An arginine stands out on one helix of this AP2 domain-containing protein, a positive charge beside a largely hydrophobic stretch that runs into the C-terminal loop. The binder being designed against it is a nanobody.

Target sequence: MEKQNNRVSVYKGVGWHREQQKWRSSVSQSGVKYDCGYHDSEREAAKARDRKILALGLSKSLQILKPVE

Starting nanobody: QVQLQESGGGLVQAGGSLRLSCAASGRTSSILAMGWFRQAPGKEREFVATILLADDDTYYTDSVKGRFTISRDNAKNTVYLQMNSLKPDDTAVYYCAALTPSHRGIYKVSGYAYWGQGTQVTVSS

Predicted starting complex, target first:
Amino acid sequence: MEKQNNRVSVYKGVGWHREQQKWRSSVSQSGVKYDCGYHDSEREAAKARDRKILALGLSKSLQILKPVE
Amino acid sequence: QVQLQESGGGLVQAGGSLRLSCAASGRTSSILAMGWFRQAPGKEREFVATILLADDDTYYTDSVKGRFTISRDNAKNTVYLQMNSLKPDDTAVYYCAALTPSHRGIYKVSGYAYWGQGTQVTVSS
């Protein structure tokens, strides 16, 4: 089975990792890059990035874990 | 705009258990997380546990891991703190708190916009 090439996500900080064949996410603030892990879907990777933002109190926008309204 | 009401505090012997409840009312649709802080006499209010309402992911301070469990009602307006294997060092006023998008930092008092009045937990030896 051939590995898929680079894939583009609609979510900020989410990218396709070719070797792992998974979505990887990260968030940067003040020159520090925080790894948010590898995930089976773009949405899960974006959610993990949101969790990191909330856990560390970063001033970046949330993409998934936003209020319904 | 959000009111939080704690209940379930009391006096318990070391090794015992208590279950705290926190009911949220008002404009609850803006709440991202609900959690518990505690304040012992002469100390600063400190983080205990928080649950994210979107996916039930949980966070705990190290000293309560394995002993305390945070959970919530399917209605998403009530959270619980099950406290097992209680120690005298757990004696404190426990506060329910709610985090909104305009305030951040799960582990920090400043990250929570709404607070309850507190419920006393006293663990005797």

All structures and effects here are computed by a structure prediction model, and none is measured. Numbering runs sequentially along each chain, without an antibody scheme. Every swap is made in the nanobody and judged against the parent, the best design so far.

## Round 1: D55R+G105Q

Q: The starting nanobody has no reliable pose, so Asp55 in CDR2 and Gly105 in CDR3 have no known partners. What is the verdict on D55R+G105Q?

A: Detrimental, by prediction. The variant finds no convincing pose either, so contacts cannot explain the drop.

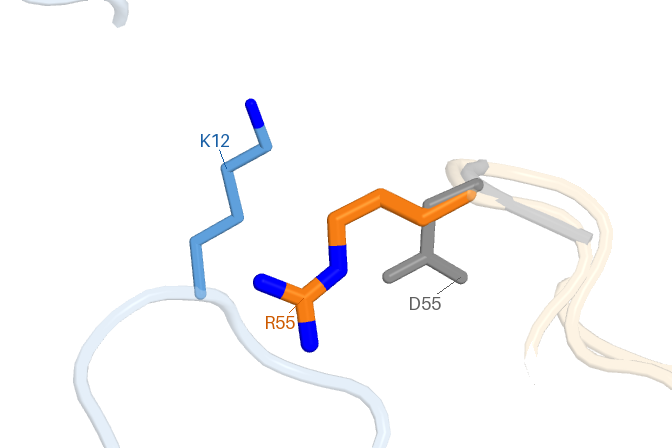
D55R near target Lys12, with the old binder laid onto the new pose, the old side chain gray, the new one orange and target residues blue. Only one of the repeated predictions is pictured each time, with dashes for its possible hydrogen bonds; the discussion ignores those that don't recur across predictions.

## Round 2: D57Y+L99I

Q: Asp57 in CDR2 and Leu99 in CDR3 likewise have no defined contacts. What does D57Y+L99I do to affinity?

A: It raises predicted affinity greatly, and this becomes the parent. A pose emerges with Tyr57 against target Arg51, while Ile99 makes no consistent contact. Aromatic rings suit arginine's flat, charged tip, so tyrosine is the likelier contributor, though the swaps are not separated.

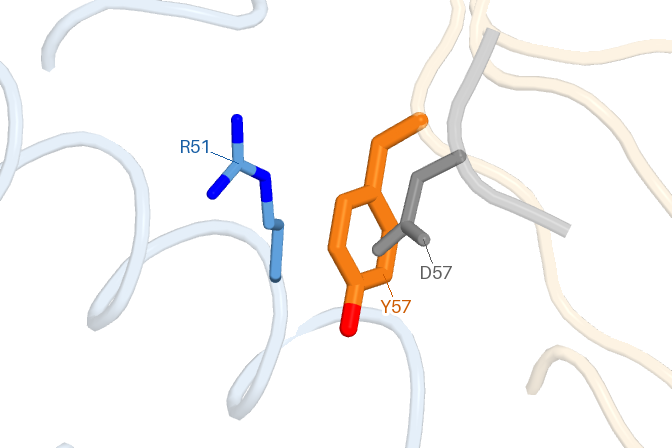
D57Y beside target Arg51.

## Round 3: L52I+Y57E

Q: In CDR2, Leu52 rests on target Leu54 and Tyr57 on target Arg51. A colleague thinks L52I+Y57E binds more poorly than the parent. Is that so?

A: Yes, the prediction agrees. Both new residues keep the same partners, but nanobody Tyr59 loses its hydrogen bond to the Arg51 backbone. Glutamate forms no salt bridge despite its charge, and may be a poor substitute for the ring.

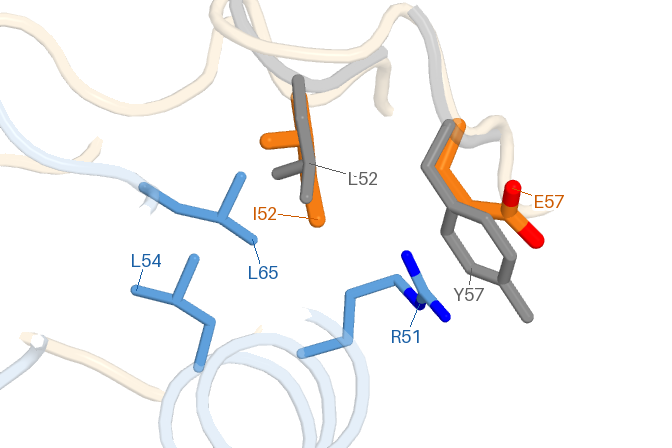
L52I+Y57E with target Arg51, Leu54 and Leu65.

## Round 4: D55E+G105D

Q: Asp55 forms a salt bridge with target Arg51 and touches Leu65, while Gly105 hydrogen-bonds to target Leu54, backbone to backbone. Does D55E+G105D strengthen or weaken the complex?

A: It weakens the modelled complex. Glu55 keeps both contacts, but Asp105 gives up the backbone bond and leans on target Gly57. Nanobody Arg104 also leaves target Ile53. A side chain at 105 may prevent the backbones from meeting.

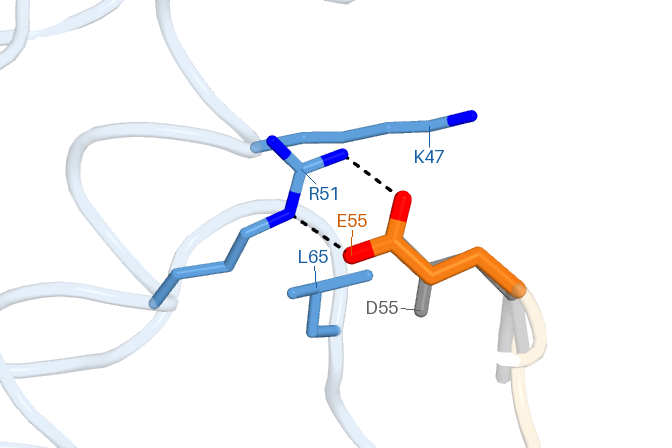
D55E with target Lys47, Arg51 and Leu65.

## Round 5: Y57R

Q: Tyr57 lies against target Arg51. What is the verdict on Y57R alone?

A: Detrimental in the model. Arg57 still reaches Arg51, bringing two positive charges together. Nanobody Ile106 gains a backbone bond to target Ala55, while Tyr59 loses its bond to Arg51. Repulsion probably contributes, but glutamate also fared poorly, so the missing ring may matter too.

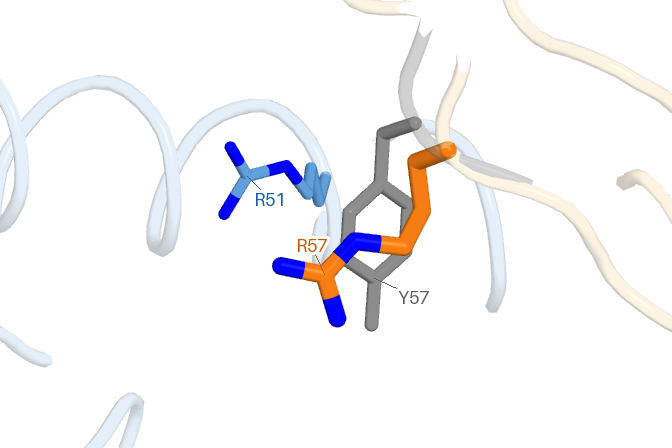
Y57R beside target Arg51.

## Round 6: R104K+I106L

Q: In CDR3, Arg104 touches target Ile53, Leu54 and Leu62 and hydrogen-bonds to the backbone of Leu58 and Lys60. Ile106 covers target Leu54 and Ala55, with a backbone bond to Leu54. What does R104K+I106L do to affinity?

A: Nothing meaningful; predicted affinity holds steady and the parent stays. Lys104 only grazes target Gly57, while Leu106 keeps isoleucine's contacts and adds a backbone bond to Ala55. Either that compensates, or arginine's network is worth less than it looks.

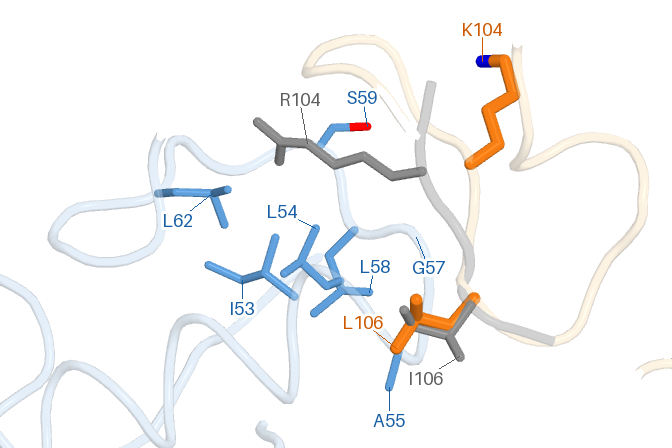
R104K+I106L with target Ile53, Leu54, Ala55, Gly57, Leu58 and Leu62.

## Round 7: L52I+Y107F

Q: Leu52 contacts target Leu54, and Tyr107 in CDR3 contacts target Ala55. Is my colleague right to expect poorer binding from L52I+Y107F?

A: No, predicted binding is stronger, and both swaps carry forward. Ile52 reaches target Arg51 as well as Leu54, Phe107 just brushes Ala55, and nanobody Ile106 gains a backbone bond to Ala55. Tyr59 loses its bond to Arg51, which therefore seems dispensable. This also makes Y57E the likelier culprit in round 3.

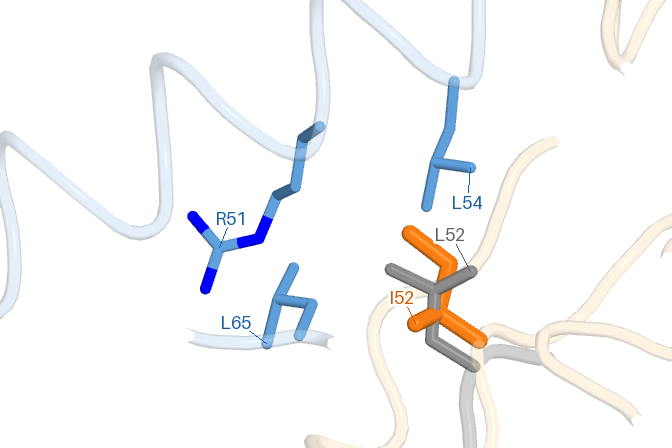
L52I with target Arg51, Leu54 and Leu65.

## Round 8: R104P

Q: Arg104 now touches target Ile53, Leu54, Gly57 and Leu62, still bonding to the backbone of Leu58 and Lys60. Does R104P strengthen or weaken the complex?

A: It weakens the predicted complex. Pro104 touches only Leu54. Nanobody Tyr59 regains its bond to target Arg51, but Gly105 and Ile106 lose backbone bonds to target Leu54 and Ala55, respectively. Since lysine was tolerated with few contacts, proline's rigid backbone is the likelier problem.

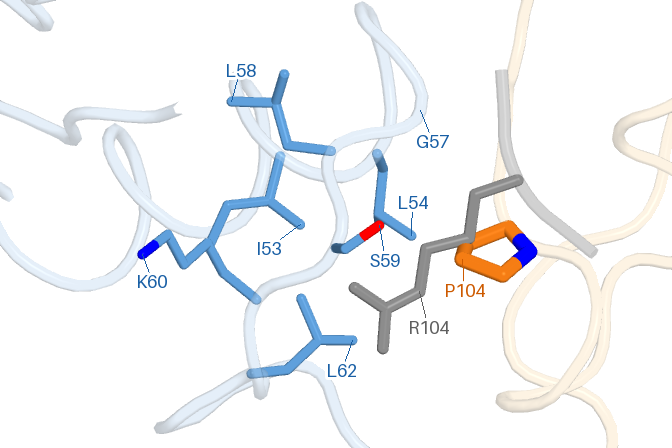
R104P with target Ile53, Leu54, Gly57, Leu58, Lys60 and Leu62.

## Round 9: L32F+G105N

Q: Leu32 in CDR1 sits against target Leu62, Lys66 and Pro67, and Gly105 bonds to the backbone of target Leu54. What is the verdict on L32F+G105N?

A: The prediction is detrimental. Phe32 keeps its partners and adds Leu54, but Asn105 trades the backbone bond for contact with target Gly57. Nanobody Arg104 leaves target Ile53 and Gly57, and Ile106 loses its bond to Ala55. The echo of round 4 suggests that 105 needs glycine's small size or flexibility.

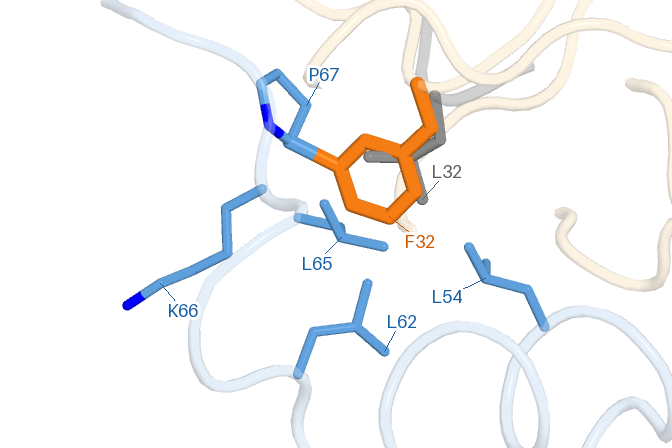
L32F with target Leu54, Leu62, Lys66 and Pro67.

## Round 10: D55Y+Y59H

Q: Asp55 pairs with target Arg51 and touches Leu65, while Tyr59 in CDR2 rests on target Ala55. What does D55Y+Y59H do to affinity?

A: It lowers predicted affinity sharply. Tyr55 hydrogen-bonds to target Arg43 and touches Lys47, Ile64 and Leu65, and nanobody Tyr57 reaches Leu65 too. However, the salt bridge is gone, His59 has no stable contact, and Ile106 loses its bond to target Ala55. The lost charge pair is a plausible cause, though either swap could contribute.

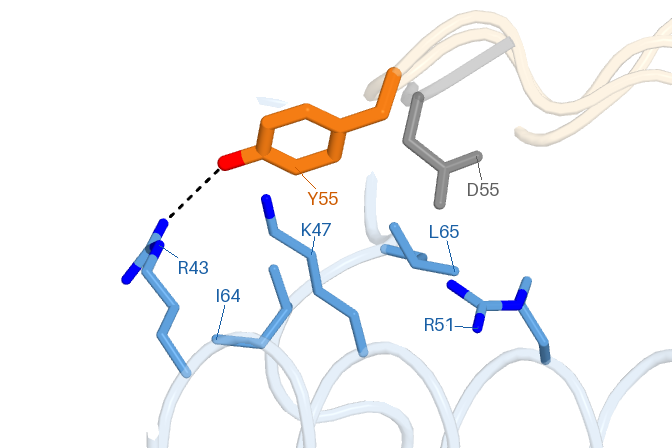
D55Y with target Arg43, Lys47, Arg51, Ile64 and Leu65.

## Round 11: I99M+R104L

Q: Ile99 has no lasting contact, while Arg104 keeps its network from target Ile53 to Leu62. My colleague expects I99M+R104L to bind more poorly. Does it?

A: No, it is predicted to bind more strongly and becomes the parent. Met99 skims target Leu54, and Leu104 rests on Leu54 and Gly57 without arginine's hydrogen bonds. Nonpolar side chains may suit this hydrophobic patch better, but the contacts do not settle which swap helps.

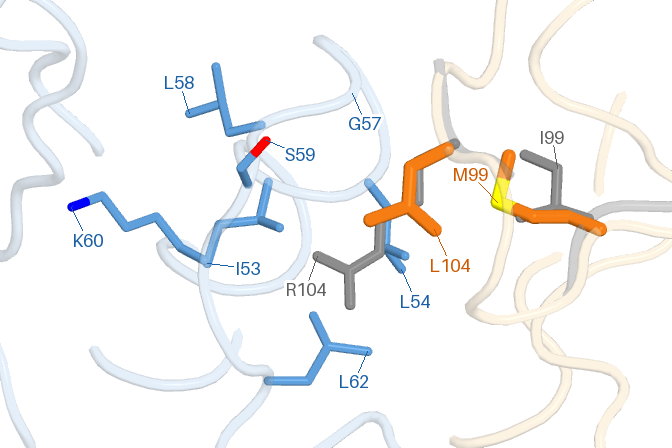
I99M+R104L with target Ile53, Leu54, Gly57, Leu58, Lys60 and Leu62.

## Round 12: D55Q

Q: Asp55 still holds target Arg51 and touches Leu65. Does D55Q strengthen or weaken the complex?

A: It weakens the computed complex greatly. Gln55 keeps Leu65 but trades the salt bridge for a hydrogen bond to target Lys47. Nanobody Tyr57 gains a hydrogen bond to Arg51 and contact with Leu65, while Tyr59 leaves target Ala55. This lone swap is the best evidence that neutral hydrogen bonds cannot replace the negative charge.

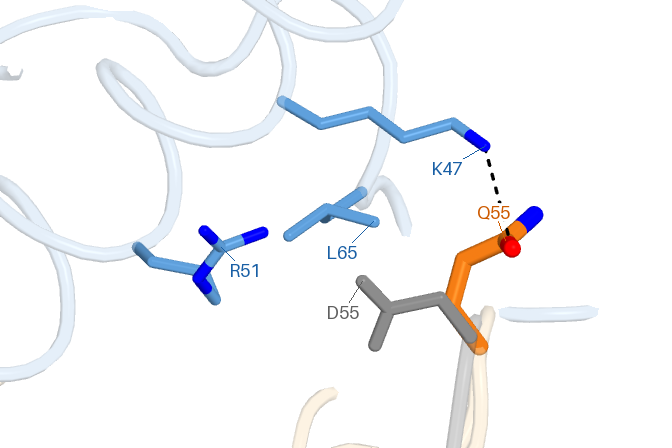
D55Q with target Lys47, Arg51 and Leu65.

## Round 13: A54K

Q: Nanobody Ala54, in CDR2, touches target Leu65. What is the verdict on A54K?

A: Neutral in the model, so alanine stays. Lys54 keeps that contact, and nanobody Ile52 now reaches Leu65 too. There seems to be room for a longer side chain, but little reward.

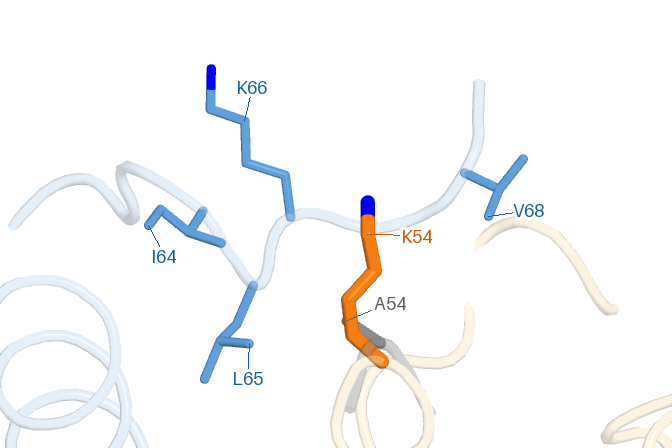
A54K with target Ile64, Leu65, Lys66 and Val68.

## Round 14: I31K

Q: Ile31 in CDR1 makes only glancing contact with target Pro67. What does I31K do to affinity?

A: It raises predicted affinity and joins the parent. Lys31 forms a backbone-to-backbone hydrogen bond with target Val68. Nanobody Ser30, Leu32 and Leu53 gain contacts with target Pro67, Leu54 and Val68, respectively. With no new salt bridge, the benefit probably comes from a better-seated loop.

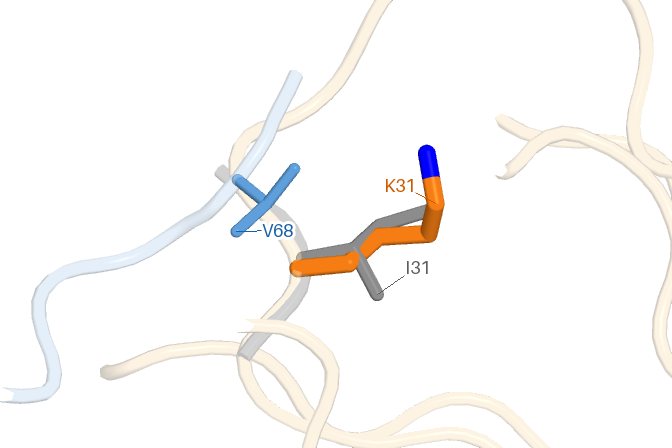
I31K beside target Val68.

## Round 15: L32F+Y57W

Q: Leu32 touches target Leu54, Leu62 and Pro67, and Tyr57 lies on target Arg51. Would L32F+Y57W bind more poorly, as my colleague suspects?

A: No, predicted binding is comparable, and the parent stays. Phe32 adds target Lys66, and Trp57 remains on Arg51. This fits a preference for a ring at 57 and points further toward G105N as the trouble in round 9.

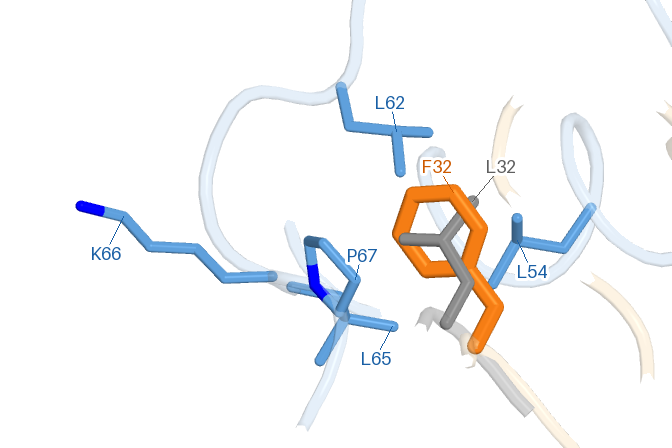
L32F with target Leu54, Leu62, Lys66 and Pro67.

## Round 16: L53F

Q: Leu53 in CDR2 sits against target Val68. Does L53F strengthen or weaken the complex?

A: It weakens the modelled complex severely. Phe53 still touches Val68 and nanobody Tyr59 regains its bond to target Arg51, but the CDR1 gains of round 14 vanish: Ser30 leaves Pro67, Lys31 loses its bond to Val68, and Leu32 leaves Leu54. The bulkier ring may push CDR1 and the target's tail apart.

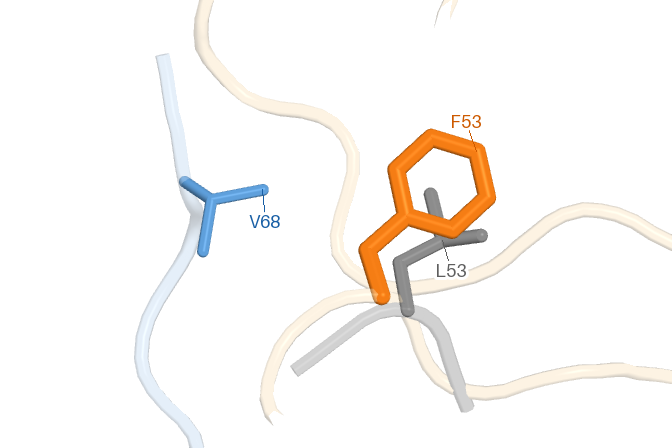
L53F beside target Val68.

## Round 17: S29Y+L32Y

Q: Ser29 in CDR1 grazes target Val68 and Glu69, while Leu32 touches target Leu54, Leu62 and Pro67. What is the verdict on S29Y+L32Y?

A: Neutral by prediction, so neither swap is kept. Tyr29 stays at the fringe, and Tyr32 adds target Lys66, as phenylalanine did. Extra bulk appears to fit without helping.

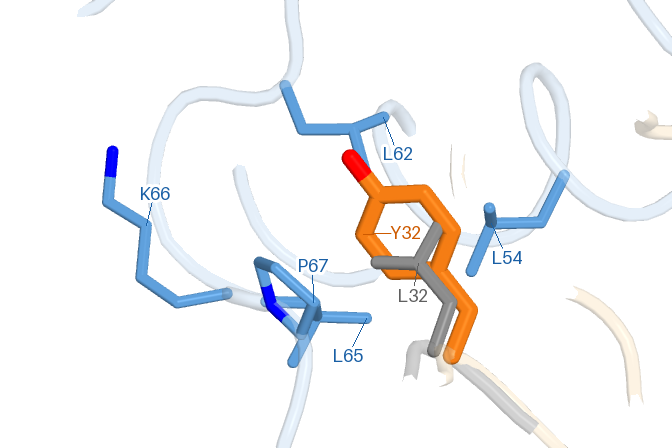
L32Y with target Leu54, Leu62, Lys66 and Pro67.

## What this target wants

The best design comes from round 14 and differs from the start by I31K+L52I+D57Y+L99M+R104L+Y107F. It is predicted to bind far better, with a confidently modelled interface.

Final nanobody: QVQLQESGGGLVQAGGSLRLSCAASGRTSSKLAMGWFRQAPGKEREFVATIILADDYTYYTDSVKGRFTISRDNAKNTVYLQMNSLKPDDTAVYYCAAMTPSHLGIFKVSGYAYWGQGTQVTVSS

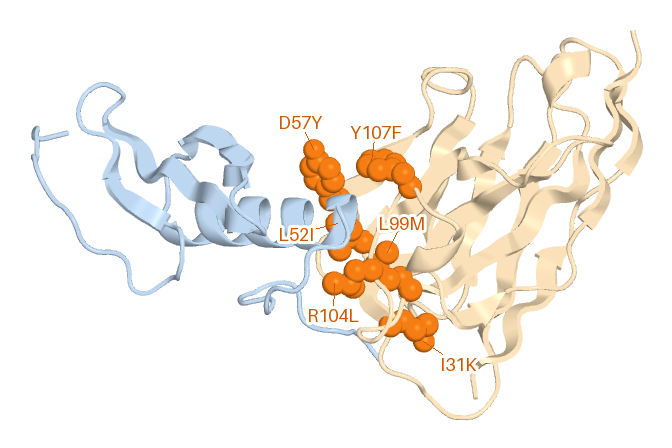
The final complex, with the target pale blue, the binder pale orange and side chains that differ from the start as orange spheres.

Around target Arg51, the predictions favor a negative charge at nanobody position 55, ideally aspartate, and an aromatic ring at 57. They disfavor a neutral residue at 55 and either charge at 57.

Over target Leu54 and Ala55, they favor hydrophobic side chains at nanobody positions 52, 104, 106 and 107, with Tyr59 alongside. The backbone bonds from Gly105 and Ile106 look worth protecting, so keep glycine at 105 and avoid proline at 104. Every replacement of that glycine fared worse, though always with a second swap.

Along the target's tail, they favor Lys31, whose backbone bonds to Val68, and leucine rather than phenylalanine at nanobody position 53. Ser30 and Pro101 also meet target Pro67, with Ser30 hydrogen-bonding to Glu69. Nanobody positions 29, 32 and 54 accept larger side chains without predicted gain, so extra contacts alone are a poor guide.